# Substitutions in an antibody Fv designed against SwrAA

The target is the *Bacillus* swarming motility protein SwrAA.

Target sequence: MGKKSSTIRKKIFEQLFQEMKKRDNSLHLSNVRVYKGVQFFCIYLANYTEIKHIDEICKIVIEDFFQYLLNNQKQNGMSLSDMKKTISAIQEITNVSSCEHLFDFSLSNLSLWAKLK

Starting Fv, with VH and VL each numbered sequentially: VH: QVQLQQPGAELVKPGASVKLSCKASGYTFTGYRMNWVKQRPGQGLEWIGNVFPKYGDTNYNEKFKNKATLTVDTSSSTAYMQLSSLTSDDSAFYYCVRSQDGILQYWGQGTLVTVSA VL: EIVMTQAAPSVPVTPGESVSISCRSSKSLRTPGGNLRLNWFLQRPGQSPQLLIYRASNRFSGVPDRFSGSGSETAFTLRTSRVEAEDVGVYYCMQDLDYPLTFGSGTKLELK

Computed backbone of the complex, before any changes:
């Protein structure tokens, strides 16, 4: 029951990515690098979480994904700049304000900045 | 102040069904999965399943798939669990538990179900 | 299904002592992001469980700082310094990496 088949994972990915596209009011996904990064996010969610709906996404899973990108930077081919743009797009599209906190790469988030150098 | 209000006790006969309620307050009911957990007196904890109130979709522990039915009424911010074909093995405390990112954060006080002829 | 094992069914303590409670999982609880999907709960006598620690080492809101958690992959420890009478109860570990969510059998903390 905890195992997901490749068919189930693909269905979840397609559902999540379609929801992300519907809510992309600022057209973040017109940027090719951000588009790829958001696809990685939906793949990450489908493979490594029990999340089925964009409305379930909160700060903790976004932090976990960002850490995943950092830990696997050589394999995923993303620059740090691409990662920052991707995370910002995810936060806006998912409207994580229903959780208590938002990422802010430009403000005094000392723990996040410590991770980025 | 997140609160999950459950009735204290239910006395039911073998073979019958019971529908347990969990009234939520102090947060946006539709934004978080509601989980149910079984605890026989003096025993450990078993996860039954959850429901996402916004869409009504569920996840069930296979052990309880034919025993429990999880539903919600979003207009009253109330989650329900129906237990069918009751036997003495179903006598237990049943807790509702709100989760965020899979983390079981806030627990109701539990309903003691007693199945007795 | 991930099996959670708490080998000690009870631990006697004297108020003011430090204590550790152990938990093992049948499989690594580490996400690809490196976070450990392990939670600790306390169930005081006559009460429902309450969350103490999530993601192996993070205290939930309102939990005293005398509680701390640590671990790696499959082996986890809850520590409490200066045990108080209100710390009496049963401690459960739980994994939230995969469905079904599964709990350890519990470790009862008893005053001597």
């Amino acid at each position: 029951m905890g195992k997901k088949s490749s068919t189930i994972r693909k269905k979840i990915f397609e559902q999540l990515f379609q929801e992300m596209k519907k809510r992309d009011n600022s057209l973040h996904l017109s940027n090719v690098r951000v588009y790829k990064g958001v696809q990685f996010f939906c793949i990450y969610l489908a493979n490594y979480t029990e999340i089925k709906h964009i409305d379930e996404i909160c700060k903790i899973v976004i932090e976990d994904f960002f850490q995943y990108l950092l830990n696997n930077q050589k394999q995923n081919g993303m620059s740090l700049s691409d990662m920052k743009k991707t995370i910002s797009a995810i936060q806006e599209i998912t409207n994580v304000s229903s959780c208590e906190h938002l990422f802010d790469f430009s403000l005094s988030n000392l723990s996040l900045w410590a991770k980025l150098k | 102040q997140v609160q999950l209000q459950q009735p204290g006790a239910e006395l039911v006969k073998p073979g019958a069904s019971v529908k347990l309620s969990c009234k939520a307050s102090g947060y946006t009911f539709t934004g978080y999965r509601m989980n149910w957990v079984k605890q026989r007196p003096g025993q450990g904890l078993e996860w039954i399943g959850n429901v996402f109130p916004k869409y009504g979709d569920t996840n069930y522990n296979e052990k309880f798939k034919n025993k429990a039915t999880l539903t919600v009424d979003t207009s009253s911010s109330t989650a329900y669990m129906q237990l069918s074909s009751l036997t003495s093995d179903d006598s237990a405390f049943y807790y509702c538990v709100r989760s965020q990112d899979g983390i079981l954060q806030y627990w109701g006080q539990g309903t003691l179900v007693t199945v007795s002829a | 299904e991930i099996v959670m094992t708490q080998a000690a069914p009870s631990v006697p303590v004297t108020p003011g002592e430090s204590v550790s409670i152990s938990c093992r999982s049948s499989k690594s609880l580490r996400t690809p992001g490196g976070n450990l999907r392990l939670n600790w709960f306390l169930q005081r006598p006559g009460q429902s469980p309450q969350l103490l620690i999530y993601r192996a080492s993070n205290r939930f809101s309102g939990v005293p700082d005398r509680f701390s958690g640590s671990g790696s992959e499959t082996a986890f420890t809850l520590r409490t310094s200066r045990v108080e009478a209100e710390d009496v109860g049963v401690y459960y570990c739980m994994q939230d990496l995969d469905y079904p969510l599964t709990f350890g059998s519990g470790t009862k903390l008893e005053l001597k």

All structures and outcomes here are computed predictions, untested by experiment.

## Step 1. VH F52H + VH N59D + VL P32D

In the starting design, the first baseline, VH F52 rests against target H53, D55 and E56, VH N59 hydrogen-bonds to target K52, and VL P32 contacts target Y48 and Y68. If these substitutions go ahead, the baseline is predicted to remain the better binder.

VH D59 forms a salt bridge with target K52, but VH H52 loses target D55, VL D32 loses target Y68, and VL R55 leaves target I60. The reduced packing may outweigh the new charge pair.

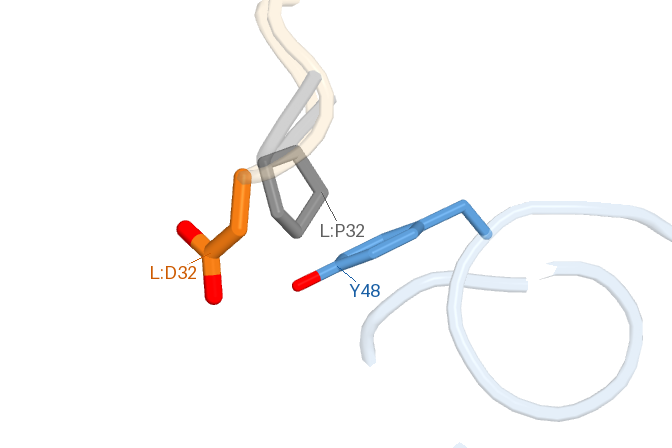
VL P32D near target Y48, with the old binder overlaid on the new pose, the old side chain gray, the new one orange and the target blue. Each close-up shows one of several predicted models, with close polar atoms joined by dashes; the discussion ignores those that don't recur across predictions.

## Step 2. VH Y55H

VH Y55 lies against target H53 and hydrogen-bonds to target D55. The histidine variant's affinity is estimated to be lower than the baseline's.

Histidine keeps both interactions, so the contacts do not explain the decline.

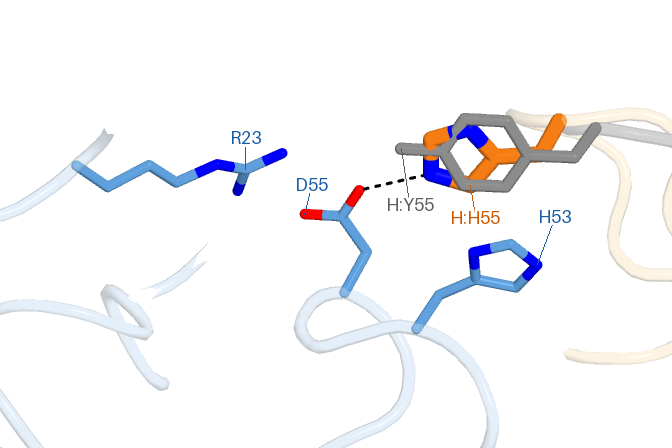
VH Y55H beside target R23, H53 and D55.

## Step 3. VH G102L + VL D96N

Neither VH G102 in CDR-H3 nor VL D96 in CDR-L3 has a steady target contact. The doubly substituted Fv is expected to bind more tightly, and it becomes the baseline.

The pose shifts and VH L102 settles against target E50, while VL N96 still lacks a steady partner. Added packing may help, as may removing a negative charge from a binder facing an acidic surface; the contributions cannot be separated.

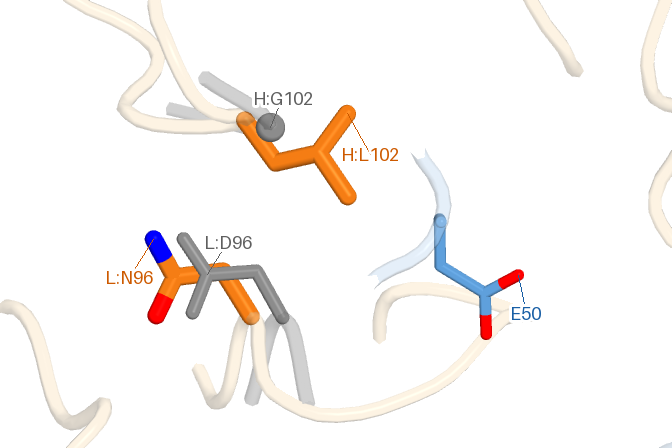
VH G102L + VL D96N, shown with target E50.

## Step 4. VL Y54H

The framework residue VL Y54 makes no persistent contact with the target. If histidine replaces it, the baseline is predicted to be outperformed, so the substitution is carried forward.

VL H54 only grazes target I60. Elsewhere, VL G33 gains a backbone hydrogen bond to target Y44 and VL N35 closes against target D64, suggesting an indirect benefit through better seating of CDR-L1.

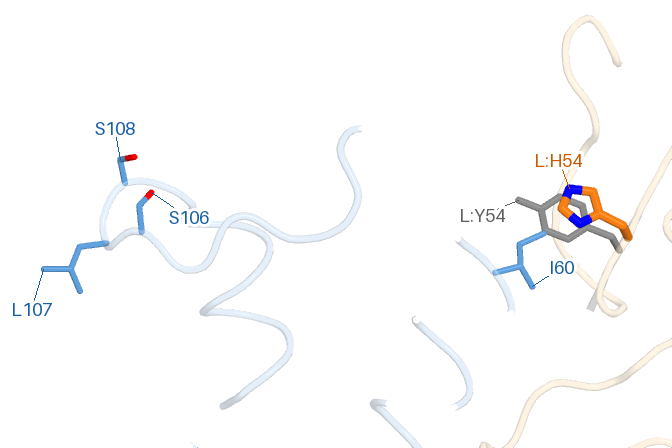
VL Y54H with target I60, S106, L107 and S108.

## Step 5. VH D101V + VL G33S + VL Y99G

VH D101 contacts target C58, VL G33 has its backbone bond to target Y44, and VL Y99 meets target E50 through packing and a backbone hydrogen bond. This variant's estimated affinity falls below the baseline's.

VL S33 engages target D64, Y68 and N71, but VH V101 only brushes the surface and VL G99 has no steady contact. VL T31 and VL N35 also lose interactions with target D64, and VL P32 with target Y44. Together, these losses probably exceed the gains.

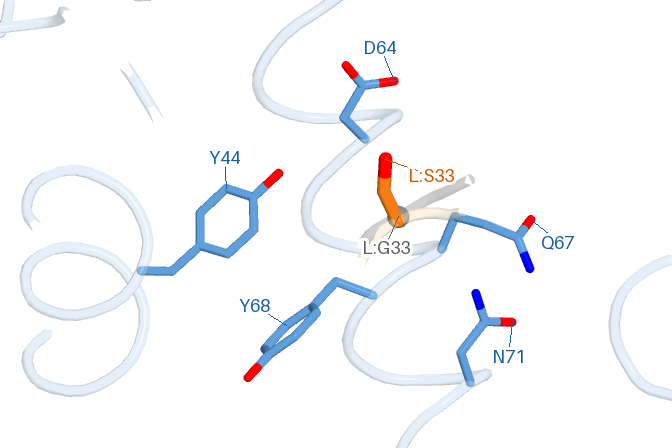
VL G33S among target Y44, D64, Q67, Y68 and N71.

## Step 6. VL G33L + VL L97I

In the baseline, VL G33 has a backbone hydrogen bond to target Y44, and VL L97 lightly touches target E50. The substituted Fv is expected to bind far less tightly.

No reliable pose emerges, so new contacts cannot be assigned. Leucine may crowd a site suited to glycine, though the branched isoleucine could also disturb CDR-L3.

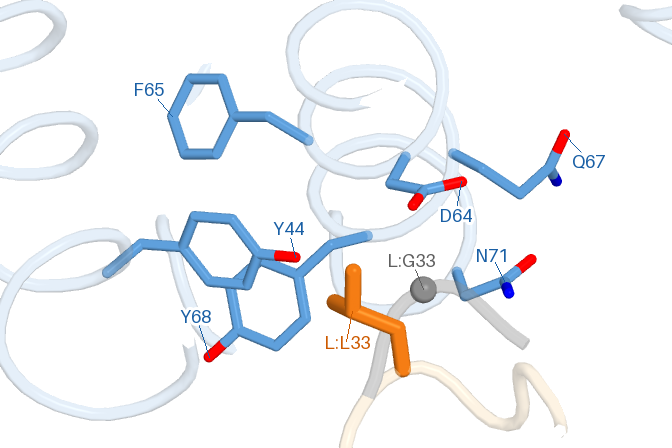
VL G33L with target Y44, D64, F65, Q67, Y68 and N71.

## Step 7. VH F52Y + VL Y99P

VH F52 covers target H53, D55 and E56, while VL Y99 contacts target E50 and shares a backbone hydrogen bond with it. If both are replaced, the baseline is predicted to stay ahead as a binder.

VL P99 still touches target E50 but loses the bond, consistent with proline's lack of an amide hydrogen. VH Y52 and VH K54 lose packing against target D55, and contacts with target C58 and Y44 are also reduced. Either substitution could be responsible.

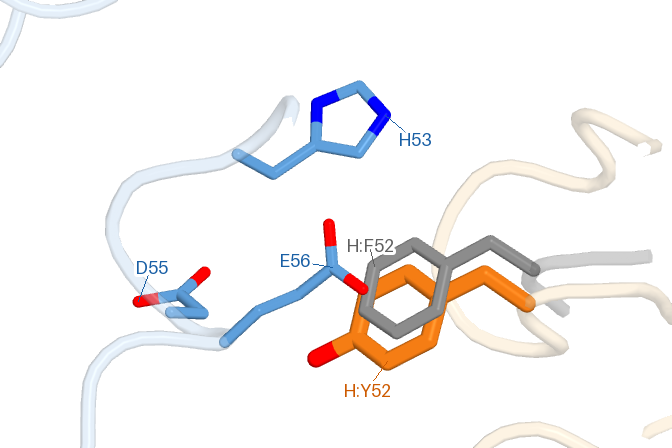
VH F52Y beside target H53, D55 and E56.

## Step 8. VH D101H + VL N58R + VL L97F

VH D101 rests on target C58, VL N58 has no steady contact, and VL L97 grazes target E50. The variant's affinity is estimated to exceed the baseline's, and all three substitutions are kept.

VH H101 hydrogen-bonds to target E50 and fits against target E50, C58, I60 and V61. VL R58 has no steady partner, and VL F97 skims target M1. VL R37 gains a salt bridge with target E50, while VL D98 trades its proximity to that like charge for contacts with target M1 and G2. The bond between VL G33 and target Y44 is lost. Better charge complementarity around target E50 is a plausible explanation, although no substitution is tested alone.

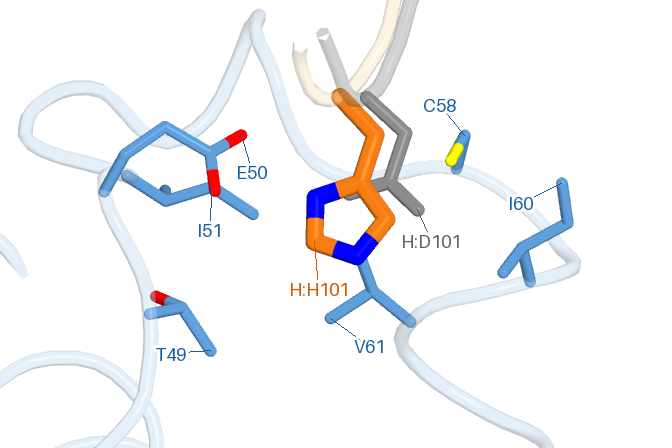
VH D101H among target T49, E50, I51, C58, I60 and V61.

## Step 9. VL D98V

VL D98 now lies against target M1 and hydrogen-bonds to the backbone of target G2. With valine here, the Fv is expected to bind less tightly than the baseline.

VL V98 touches both residues without the hydrogen bond. Target E50 gains a backbone bond with VL Y99 but loses its polar links to VH H101 and VL R37, suggesting that the aspartate helps hold this region in register.

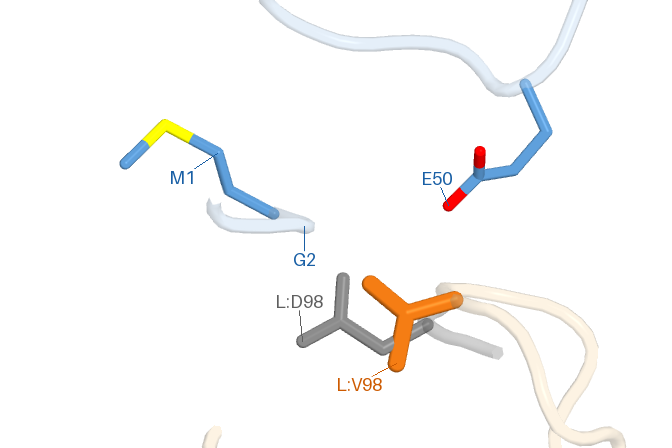
VL D98V near target M1, G2 and E50.

## Step 10. VH R33M

VH R33, in CDR-H1, forms a salt bridge with target E56. If methionine takes its place, the baseline is predicted to be the better binder by far.

The neutral side chain scarcely reaches target E56. VH D57 loses packing against target H53, and the hydrogen bonds from VH N59 to target K52 and VH H101 to target E50 disappear. Arginine appears to support neighbouring contacts as well as supply charge.

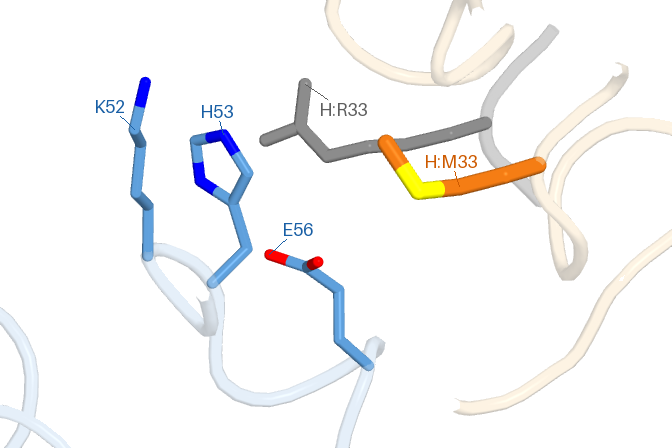
VH R33M with target K52, H53 and E56.

## Step 11. VH Q100P + VH L102I + VL G33R

VH Q100 contacts target C58, VH L102 contacts target E50, and VL G33 skirts target Y44, D64, Q67, Y68 and N71. This variant's affinity is estimated to be far below the baseline's.

The complex cannot be modelled with confidence. Proline or isoleucine might distort CDR-H3, and arginine, like leucine earlier, might be too large at VL position 33.

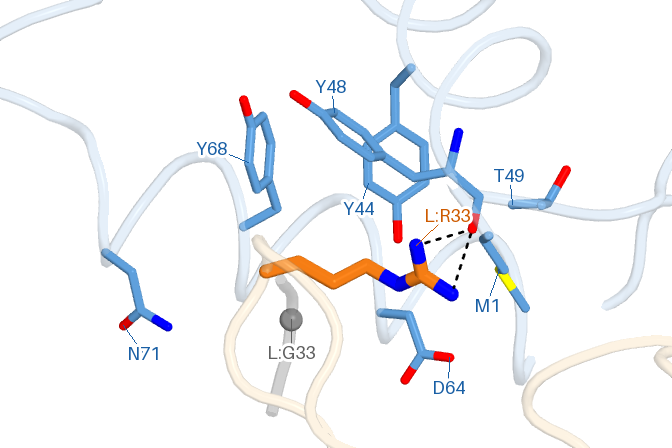
VL G33R with target residues including Y44, Y48, D64, Y68 and N71.

## Step 12. VH L102K

VH L102 sits against the acidic target residue E50. The Fv carrying lysine is expected to bind more weakly than the baseline.

VH K102 touches target E50 without forming a salt bridge. That glutamate loses its polar links to VH H101 and VL R37, and VL T31 loses its bond to target D64. An extra positive charge may disrupt an already satisfied site.

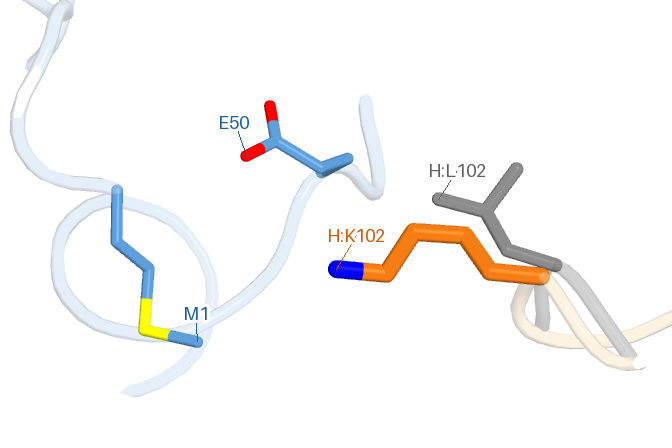
VH L102K near target M1 and E50.

## Step 13. VH Y55F + VL Y99R

VH Y55 contacts target H53 and hydrogen-bonds to target D55, while VL Y99 leans on target E50. If both substitutions are made, the baseline is predicted to remain much the stronger binder.

Lacking the hydroxyl, VH F55 keeps only the target H53 contact. VL R99 forms a salt bridge with target E50 but approaches the positive target K52, and target E50 again loses its polar links to VH H101 and VL R37. Repulsion and lost bonds probably outweigh the new contacts, with neither substitution's share resolved.

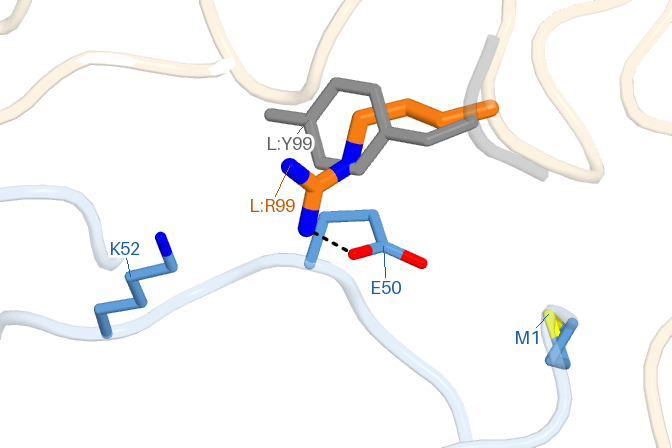
VL Y99R beside target M1, E50 and K52.

## Step 14. VH R33K

VH R33 pairs with target E56, and lysine preserves its charge. The variant's estimated affinity is far lower than the baseline's.

VH K33 retains the salt bridge, yet the same contacts with target H53, K52 and E50 vanish as with methionine. Charge alone therefore seems insufficient; arginine's reach and flat guanidinium group may position the surrounding interface.

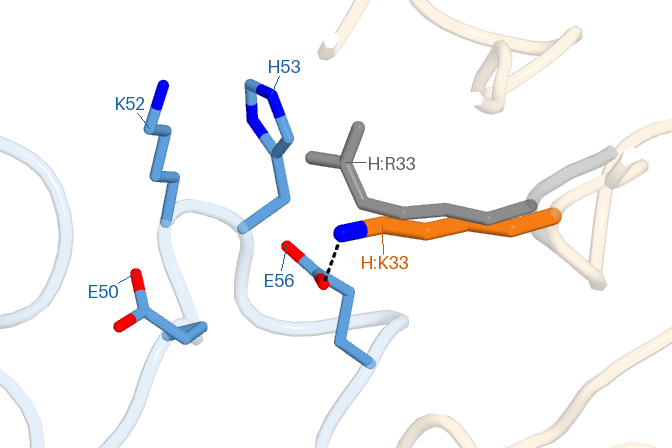
VH R33K with target E50, K52, H53 and E56.

## The resulting design and what the predictions favor

The best design is the baseline from step 8, carrying VH D101H + VH G102L + VL Y54H + VL N58R + VL D96N + VL L97F. It is predicted to bind far better than the starting Fv, with a confidently modelled interface.

Final sequence: VH: QVQLQQPGAELVKPGASVKLSCKASGYTFTGYRMNWVKQRPGQGLEWIGNVFPKYGDTNYNEKFKNKATLTVDTSSSTAYMQLSSLTSDDSAFYYCVRSQHLILQYWGQGTLVTVSA VL: EIVMTQAAPSVPVTPGESVSISCRSSKSLRTPGGNLRLNWFLQRPGQSPQLLIHRASRRFSGVPDRFSGSGSETAFTLRTSRVEAEDVGVYYCMQNFDYPLTFGSGTKLELK

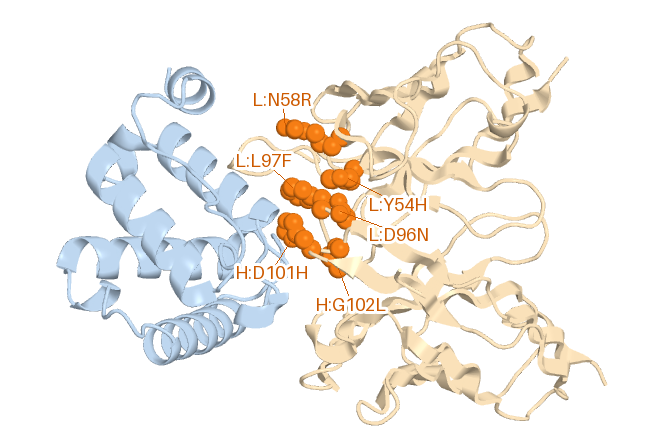
The whole final complex, with the target pale blue, the binder pale orange and side chains that differ from the start as orange spheres.

Against target K52 to E56, the predictions favor the original heavy-chain residues: specifically arginine at VH 33, the aromatic VH F52 and VH Y55, a positive VH K54, and hydrogen bonding from VH D57 and VH N59. Single substitutions support this directly for VH R33 and VH Y55.

Around target E50, they favor a hydrogen-bonding histidine at VH 101 that also covers target C58, I60 and V61, packing from VH L102 and VL Y99, and a salt bridge from VL R37. Aspartate suits VL 98, facing the target's N-terminus, while the small polar VL T31 and VL N35 serve target D64. Histidine is preferred to tyrosine at VL 54.

The predictions disfavor replacing VH R33 even with lysine, or putting lysine at VH 102. More tentatively, since these come in combinations, they disfavor bulky residues at VL 33 and replacement of VL Y99. On this surface, a new salt bridge appears to be worth little if existing contacts are lost along with it.